Designing a minibinder against a Thalassovita topology modulation protein

The target is a topology modulation protein from Thalassovita, and the sequence used may be one domain of it. The binding site is formed by helices and neighbouring loops, with small and aromatic residues alongside charged ones. All structures and effects on binding described here are computer predictions, not measurements.

Target sequence: MMRRVYITGASGAGVSTLGKALAATLNVPQADIDDYYWLPTEIPFSTRRRVTDRISLLETALGPKGWVLSGSFESWADPLLGGLDLVVFVTAPTAVRLARLRAREKARFGDRIEPGGDMAGIHAGFMAWASRYDEPGFSGRNRTQHEDWLDANPYPVLRLNGTQPTAEQVKAVIDHPALAKTYA

Starting 72-residue minibinder: QDEESRRKALRDFAEGFIRFIMREAEANGKEPTREELKRFLETFLRENNLSEEEKENLRRTFQEVLEELENQ

A model of the two together, with the target as the first chain:
């Protein structure tokens, strides 16, 4: 009932897809951190939302009971991570991640991300940024930073292969001992 | 006409690209160097099938926009 799961990983690893499917299975609210990072301006990805506003909106979306939070952050969302039962870390090869990201952005923004569109440059920058996740010296969100965070994290960690079917990933989460203990 | 629209699109592309990277780097407590910004562009060029002429046009425009943003 009061189960709280944080799902994280590289952009395009399948974090949000797993989050939505898991939350539906657990019948709890789900929020994705990336939905709160930017203000909804005419040109997307132009103005970042204030951190305090991101936290307040996420708290409202998740509510006081069990929930699933998906996405990645640098530490600003730490106040949301109280009382976790499980952290899930999802990985996938860079080529798979980038293909998924492009497909998602195309579905969301359409021709705006294509050559000549008003988001073509923003989209290309995002893809170039996301492509460097596995570079240990990359200044942005990267595999080494995620691994370090996971090592310091006090909650149980489940590692999943994001190329597996979503249903199998959900099952692995639900069957994890850290969640099964709440049924004693 | 069409050439003006293409030049504007190229400049808008470069500005959007650069501003996104700068905003993301700022969120991570870092300011990207010119060299880092150029490396992001080279990543894009490597992963897209552009002609050498198209690559050079984008590199040139990218440099021009970088200089404009630095002088603001």
């Amino acid at each position: 009932m009061m189960r709280r799961v944080y799902i994280t990983g590289a952009s395009g690893a399948g974090v949000s897809t797993l989050g939505k499917a898991l939350a539906a299975t657990l019948n709890v609210p789900q929020a994705d951190i990336d939905d709160y990072y930017w203000l909804p301006t005419e040109i997307p990805f132009s103005t970042r939302r204030r951190v305090t506003d991101r936290i307040s909106l996420l708290e409202t979306a998740l509510g006081p009971k069990g929930w699933v939070l998906s996405g990645s952050f640098e530490s600003w969302a730490d106040p949301l991570l109280g009382g976790l039962d499980l952290v899930v870390f999802v990985t996938a090869p860079t080529a798979v991640r980038l293909a998924r990201l492009r497909a998602r952005e195309k579905a969301r923004f359409g021709d705006r991300i294509e050559p000549g569109g008003d988001m073509a440059g923003i989209h290309a920058g995002f893809m170039a940024w996301a492509s460097r996740y596995d570079e240990p010296g990359f200044s942005g969100r990267n595999r080494t930073q995620h691994e370090d965070w996971l090592d310091a994290n006090p909650y149980p960690v489940l590692r999943l292969n994001g190329t597996q079917p979503t249903a199998e990933q959900v099952k692995a989460v639900i069957d994890h001992p850290a969640l099964a203990k709440t049924y004693a | 006409q069409d050439e003006e629209s293409r030049r504007k699109a190229l400049r808008d592309f470069a500005e959007g690209f650069i501003r996104f990277i700068m905003r993301e780097a700022e969120a991570n407590g870092k300011e990207p160097t010119r060299e880092e910004l150029k490396r992001f562009l080279e990543t894009f060029l490597r992963e897209n099938n552009l002609s050498e002429e198209e690559k050079e046009n984008l590199r040139r425009t990218f440099q021009e926009v970088l200089e404009e943003l630095e002088n603001q």

The binder meets the target mainly through its first helix, with further contacts from its second helix and the loop between them. All substitutions are in the binder, and each variant is built on and compared with the best design so far.

The variant with F13T and F17L scores far below the starting design. In the first helix, F13 rests against target A120, G121 and A124, and F17 against G121, A124, G125 and A128. These small residues leave a shallow surface that broad rings may cover better than threonine and leucine, although the variant cannot be placed reliably on the target.

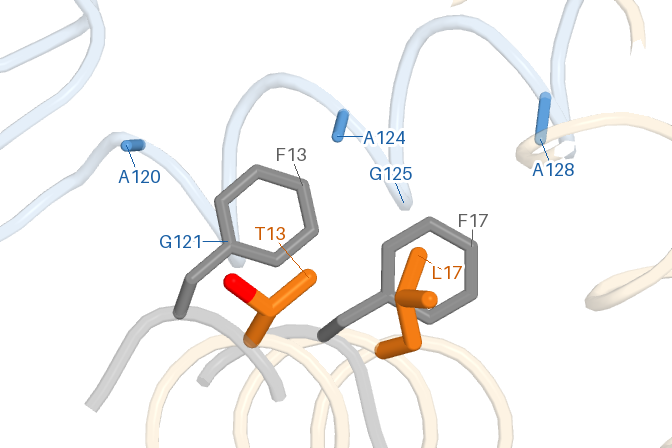
F13T and F17L beside target A120, G121, A124, G125 and A128, with old side chains gray, new ones orange and target residues blue. Here and below, any dashes link polar atoms that lie close in one sampled model; the text counts only contacts that most of the models share.

E24M with F40Q gives a large predicted loss. E24 originally touches target W129, while F40, in the second helix, lies against target A128, W129, R132 and F138. No dependable binding mode emerges, but a polar glutamine seems a poor replacement for a ring in this largely nonpolar patch.

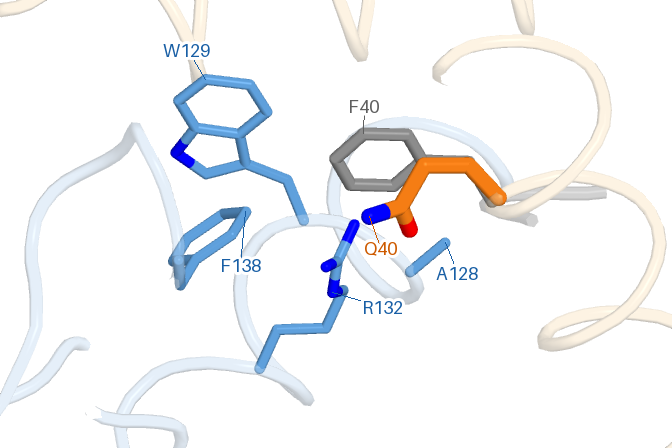
F40Q, overlaid on the earlier pose, with target A128, W129, R132 and F138.

A25V and K30L together are predicted to impair binding severely. A25 only grazes target W129, and K30, in the loop, contacts target S139. The variant's placement is uncertain, and these modest contacts do not explain so large a loss.

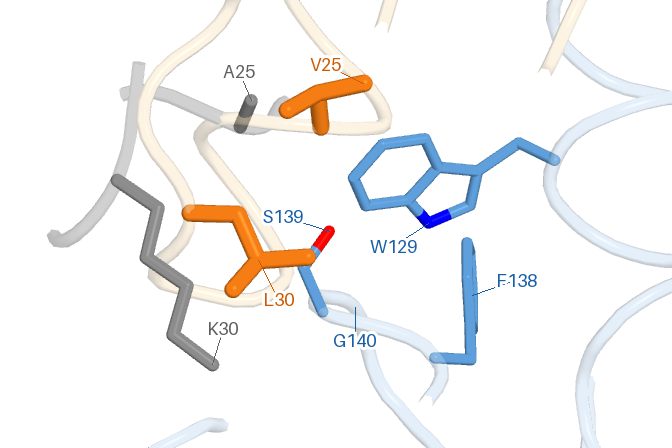
A25V and K30L, overlaid on the earlier pose, with target W129, F138, S139 and G140.

With F20I and A25I, predicted binding is reduced. The binder adopts a different pose, in which I25 makes no consistent contact. F20 reaches target F45, I122, G125, F126 and W129, whereas I20 retains only F126 and W129, suggesting that the shorter, branched side chain fills this hydrophobic pocket less well.

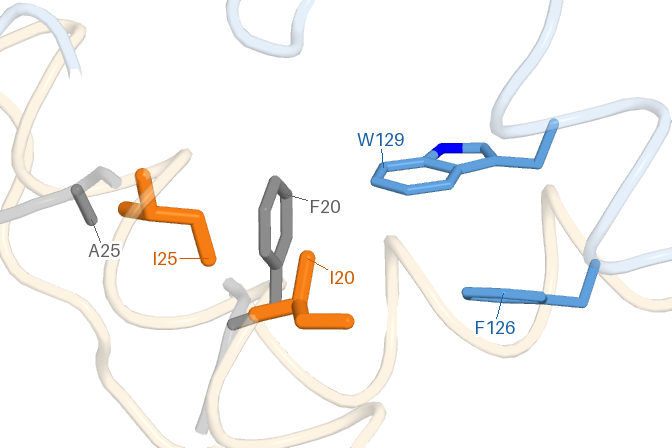
F20I and A25I with target F126 and W129, the old binder overlaid on the new pose.

The E24Q and E26K variant scores far below the starting design. E24 loses its charge beside target W129, and the reversal at position 26 removes the acid that forms a salt bridge with target R48. Repulsion between lysine and arginine is a plausible contributor, though the modelled pose is unreliable.

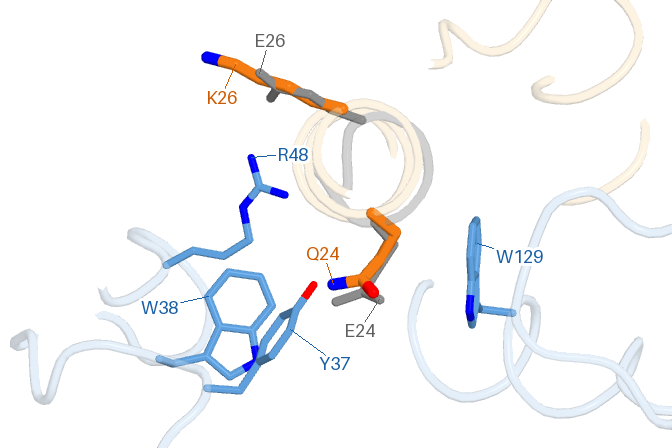
E24Q and E26K, overlaid on the earlier pose, with target Y37, W38, R48 and W129.

F13W with F17D is predicted to bind far more weakly. The complex is too uncertain to assign new contacts. Tryptophan may be too bulky against target A120, G121 and A124, and aspartate would bring an unpaired charge to the nonpolar surface that F17 covers.

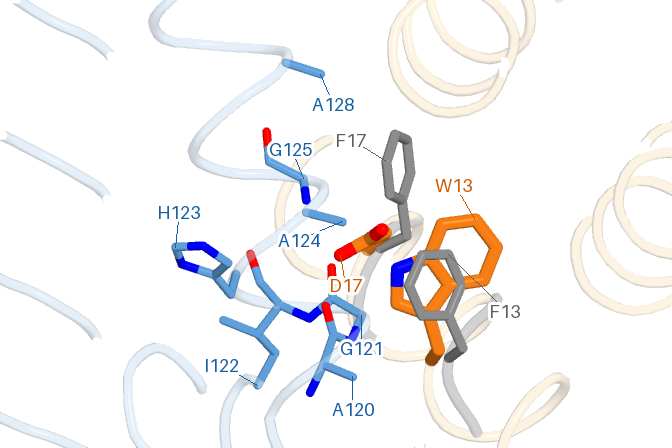
F13W and F17D, overlaid on the earlier pose, along target A120 to G125 and A128.

Combining E24V and A27Y produces a large predicted loss. V24 still touches target W129, but the pose shifts, and Y27 meets target R141 where A27 met R48. Binder I21 loses target W129, K30 loses S139, and the R23 backbone loses its hydrogen bond to R48. The bulky tyrosine may displace the helix, though the valine could also contribute.

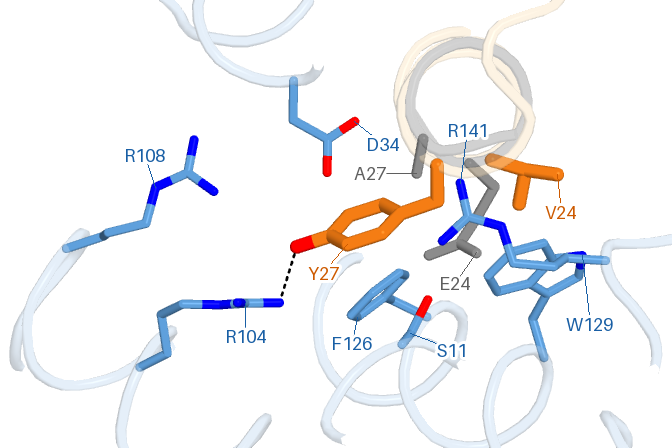
E24V and A27Y with target D34, F126, W129 and R141, the old binder overlaid on the new pose.

Predicted binding falls sharply with F17S and I21Q. S17 forms a backbone-to-backbone hydrogen bond with target G121 but gives up A124, G125 and A128, while Q21 keeps target G125 and loses W129. Binder F40 also trades target W129 for A124, and the R23 and A27 contacts with target R48 disappear. The new bond apparently cannot make up for the lost nonpolar coverage.

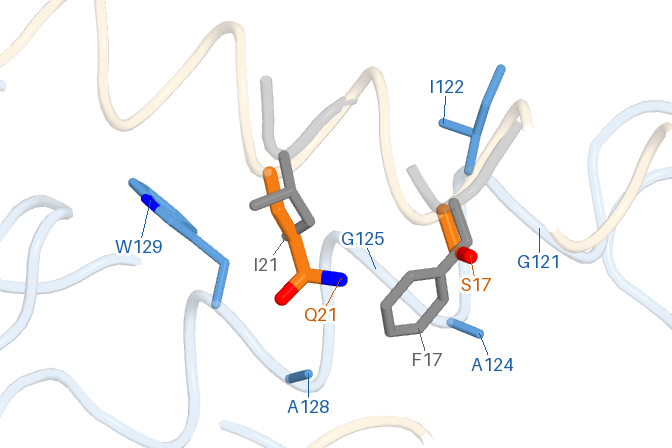
F17S and I21Q with target G121, A124, G125, A128 and W129.

A9R with A27R is predicted to improve binding. Position 9, previously without a consistent contact, now just brushes target G116. In place of the A27 contact with target R48, R27 forms salt bridges with target D34 and E74 and lies against Y37. These interactions probably drive the gain, despite the nearby positive charge of target R141 and the loss of the binder F20 contact with W129 and the R23 backbone bond to R48. Both substitutions are carried forward.

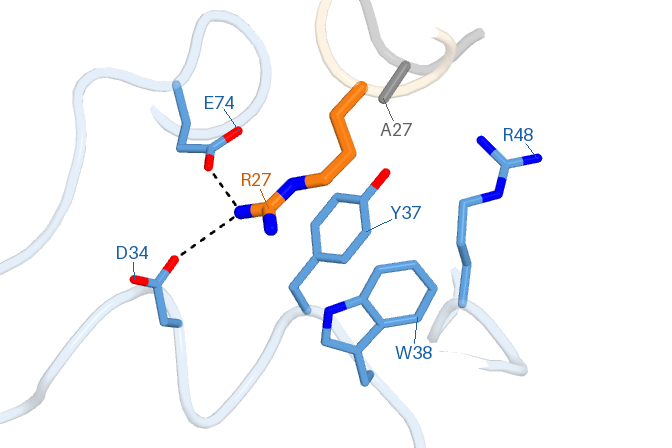
A27R with target D34, Y37, W38, R48 and E74.

The E24R and F40I variant scores far below this new best design. It has no trustworthy pose. Arginine reverses the charge beside target W129, and isoleucine, although hydrophobic, may lack the reach of F40 across target A128, W129, R132 and F138.

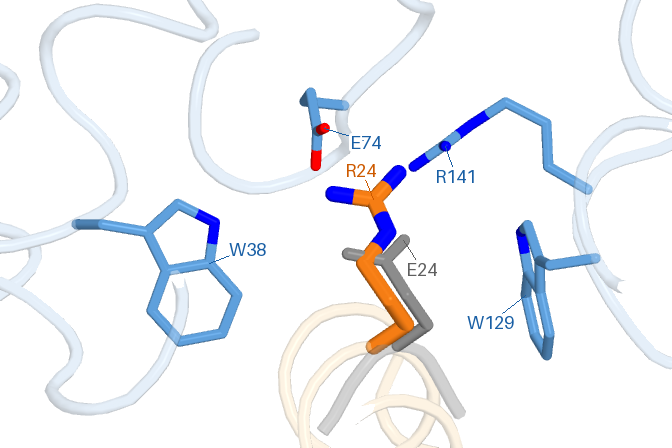
E24R, overlaid on the earlier pose, with target W38, E74, W129 and R141.

F17I with E24D also gives a large predicted loss, leaving the binder's position unresolved. F17 lies along the target helix from G121 to A128, and E24 against target W129. Both replacements keep the general chemistry but are shorter and less favorable in a helix, so reach or helix stability may matter.

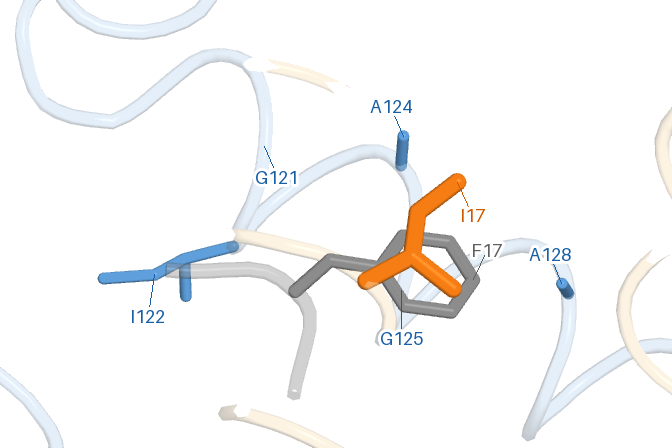
F17I with target G121, I122, A124, G125 and A128.

F20L and R23E are together predicted to weaken binding greatly. L20 keeps the contacts of F20 with target F45, I122, G125 and F126. E23 still touches target W38 and gains a salt bridge with R48, but loses the R23 contact with S46 and hydrogen bond to the F45 backbone. The loss may reflect that missing anchor, a looser fit of leucine, or both.

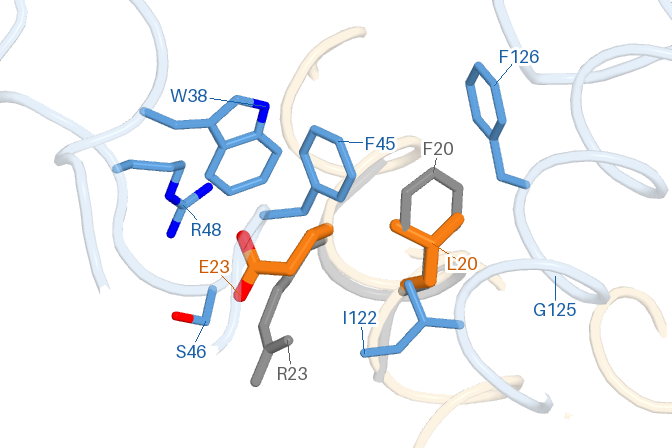
F20L and R23E with target W38, F45, S46, R48, I122, G125 and F126.

The variant carrying E26W and F44Y scores below the best design so far. W26 leans against target R48 but cannot form the salt bridge that E26 makes, which is the likelier cost. Y44, in the second helix, touches target A124 just as F44 does. Target W129 regains contact with binder F20 and loses it with A25.

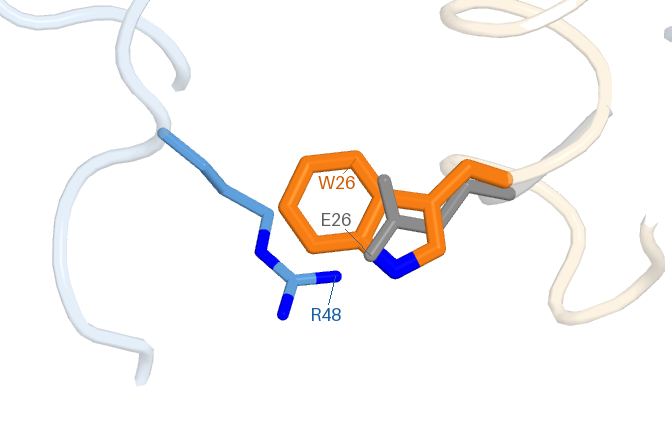
E26W with target R48.

With E24W and R27K, predicted binding is greatly reduced. No pose can be assigned with confidence. Tryptophan may crowd target W129 where E24 fits, and lysine, though still positive, lacks the broad guanidinium group with which R27 bridges target D34 and E74.

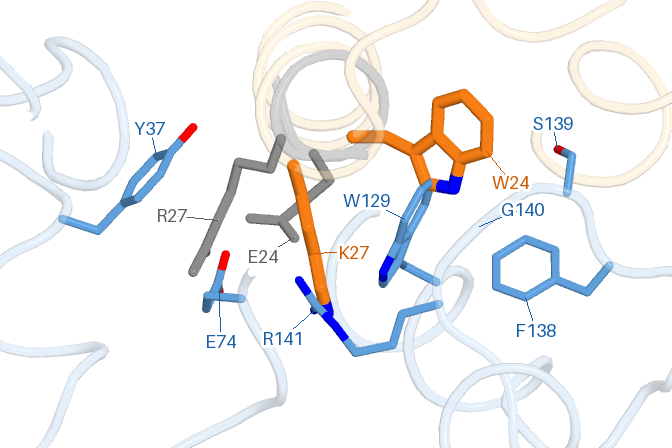
E24W and R27K, overlaid on the earlier pose, with target Y37, E74, W129 and R141.

F20M with R27A scores far below the best design so far. M20 keeps target F45, I122 and F126 but loses G125, and A27 touches only target Y37. New contacts from binder N28 to target R141 and from binder E36 to target S139 do not compensate. The missing salt bridges to target D34 and E74 are consistent with an important role for R27, although methionine may share the blame.

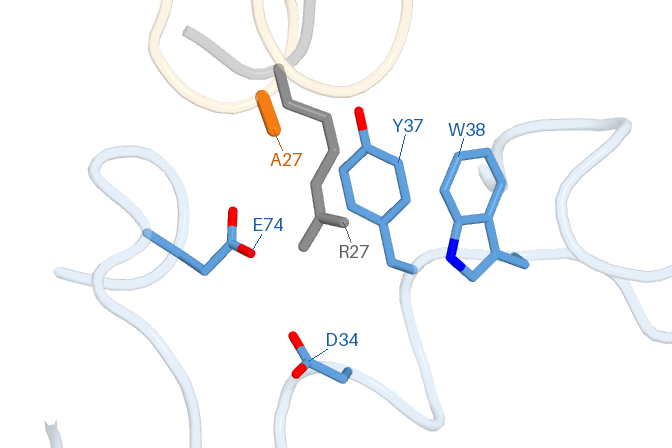
R27A with target D34, Y37, W38 and E74.

G16Q and F44Y yield a predicted gain. G16 scarcely reaches target G121 and I122, whereas Q16 lies against both and hydrogen-bonds to the backbone of target D118, G121 and I122. Y44 keeps the contact with target A124, and binder F17 loses G121. Glutamine is the likelier source of the gain, since it fills a gap and suits a helix better than glycine, but it is never tested alone. Both substitutions are retained.

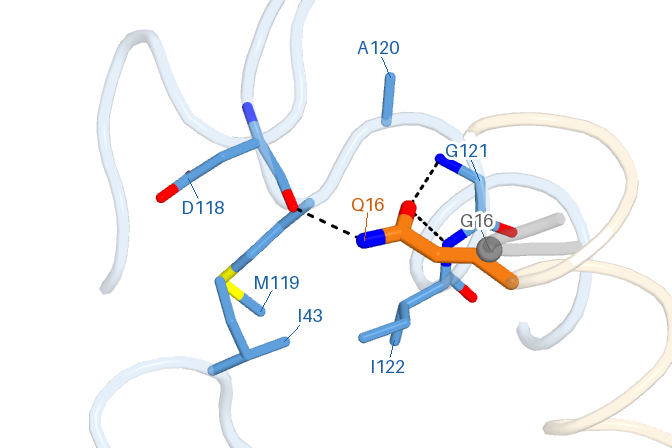
G16Q with target I43 and D118 to I122.

N28E with F40Q is predicted to bind far more weakly than this updated design. N28 contacts target G140 and R141, while E28 keeps only G140 and sits near the like charge of target E74. Q40 hydrogen-bonds to the backbone of target W129 and still touches R132, but loses the ring's packing against A128, W129 and F138. Repulsion and lost hydrophobic contact probably outweigh a new salt bridge from binder E36 to target R132.

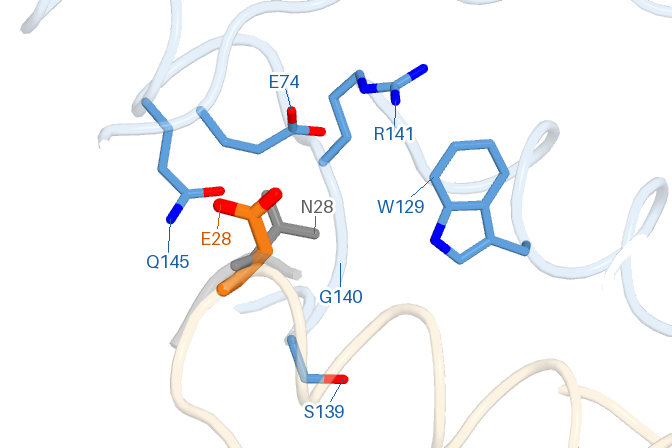
N28E with target E74, W129, S139, G140, R141 and Q145.

The best design overall carries A9R, G16Q, A27R and F44Y. It scores far above the starting design, and its interface is predicted with confidence.

Final sequence: QDEESRRKRLRDFAEQFIRFIMREAERNGKEPTREELKRFLETYLRENNLSEEEKENLRRTFQEVLEELENQ

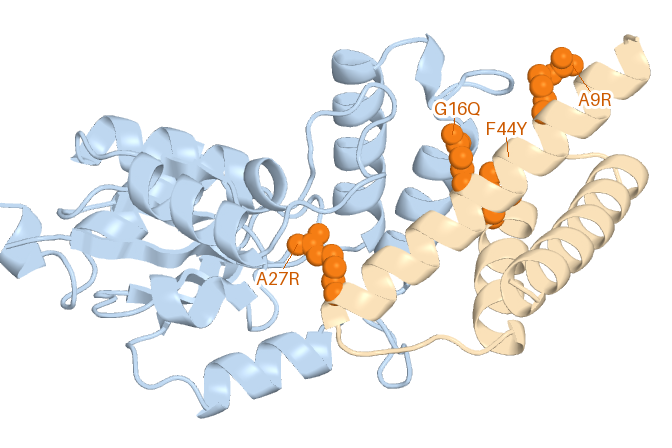
The final complex, with the target pale blue, the binder pale orange and side chains that differ from the start as orange spheres.

Because the substitutions come in pairs, preferences at individual positions remain inferences. The predictions favor a hydrophobic binder face: F13 and F17 over the small residues of the target helix from A120 to A128, F20 among target F45, I122 and F126, I21 against target W129, and F40 against target W129 and F138. Around it they favor long polar side chains with well-placed partners: Q16 and R23 at the target backbone, E26 at target R48, and R27 at target D34 and E74. E24 is best kept beside target W129, since every variant replacing it shows a large predicted loss, while R9 and Y44 have no clear benefit of their own. The predictions argue against exchanging the central phenylalanines for aliphatic or polar residues, removing the charges at positions 26 and 27, reversing the charge at 23, or placing an acid at position 28 near target E74.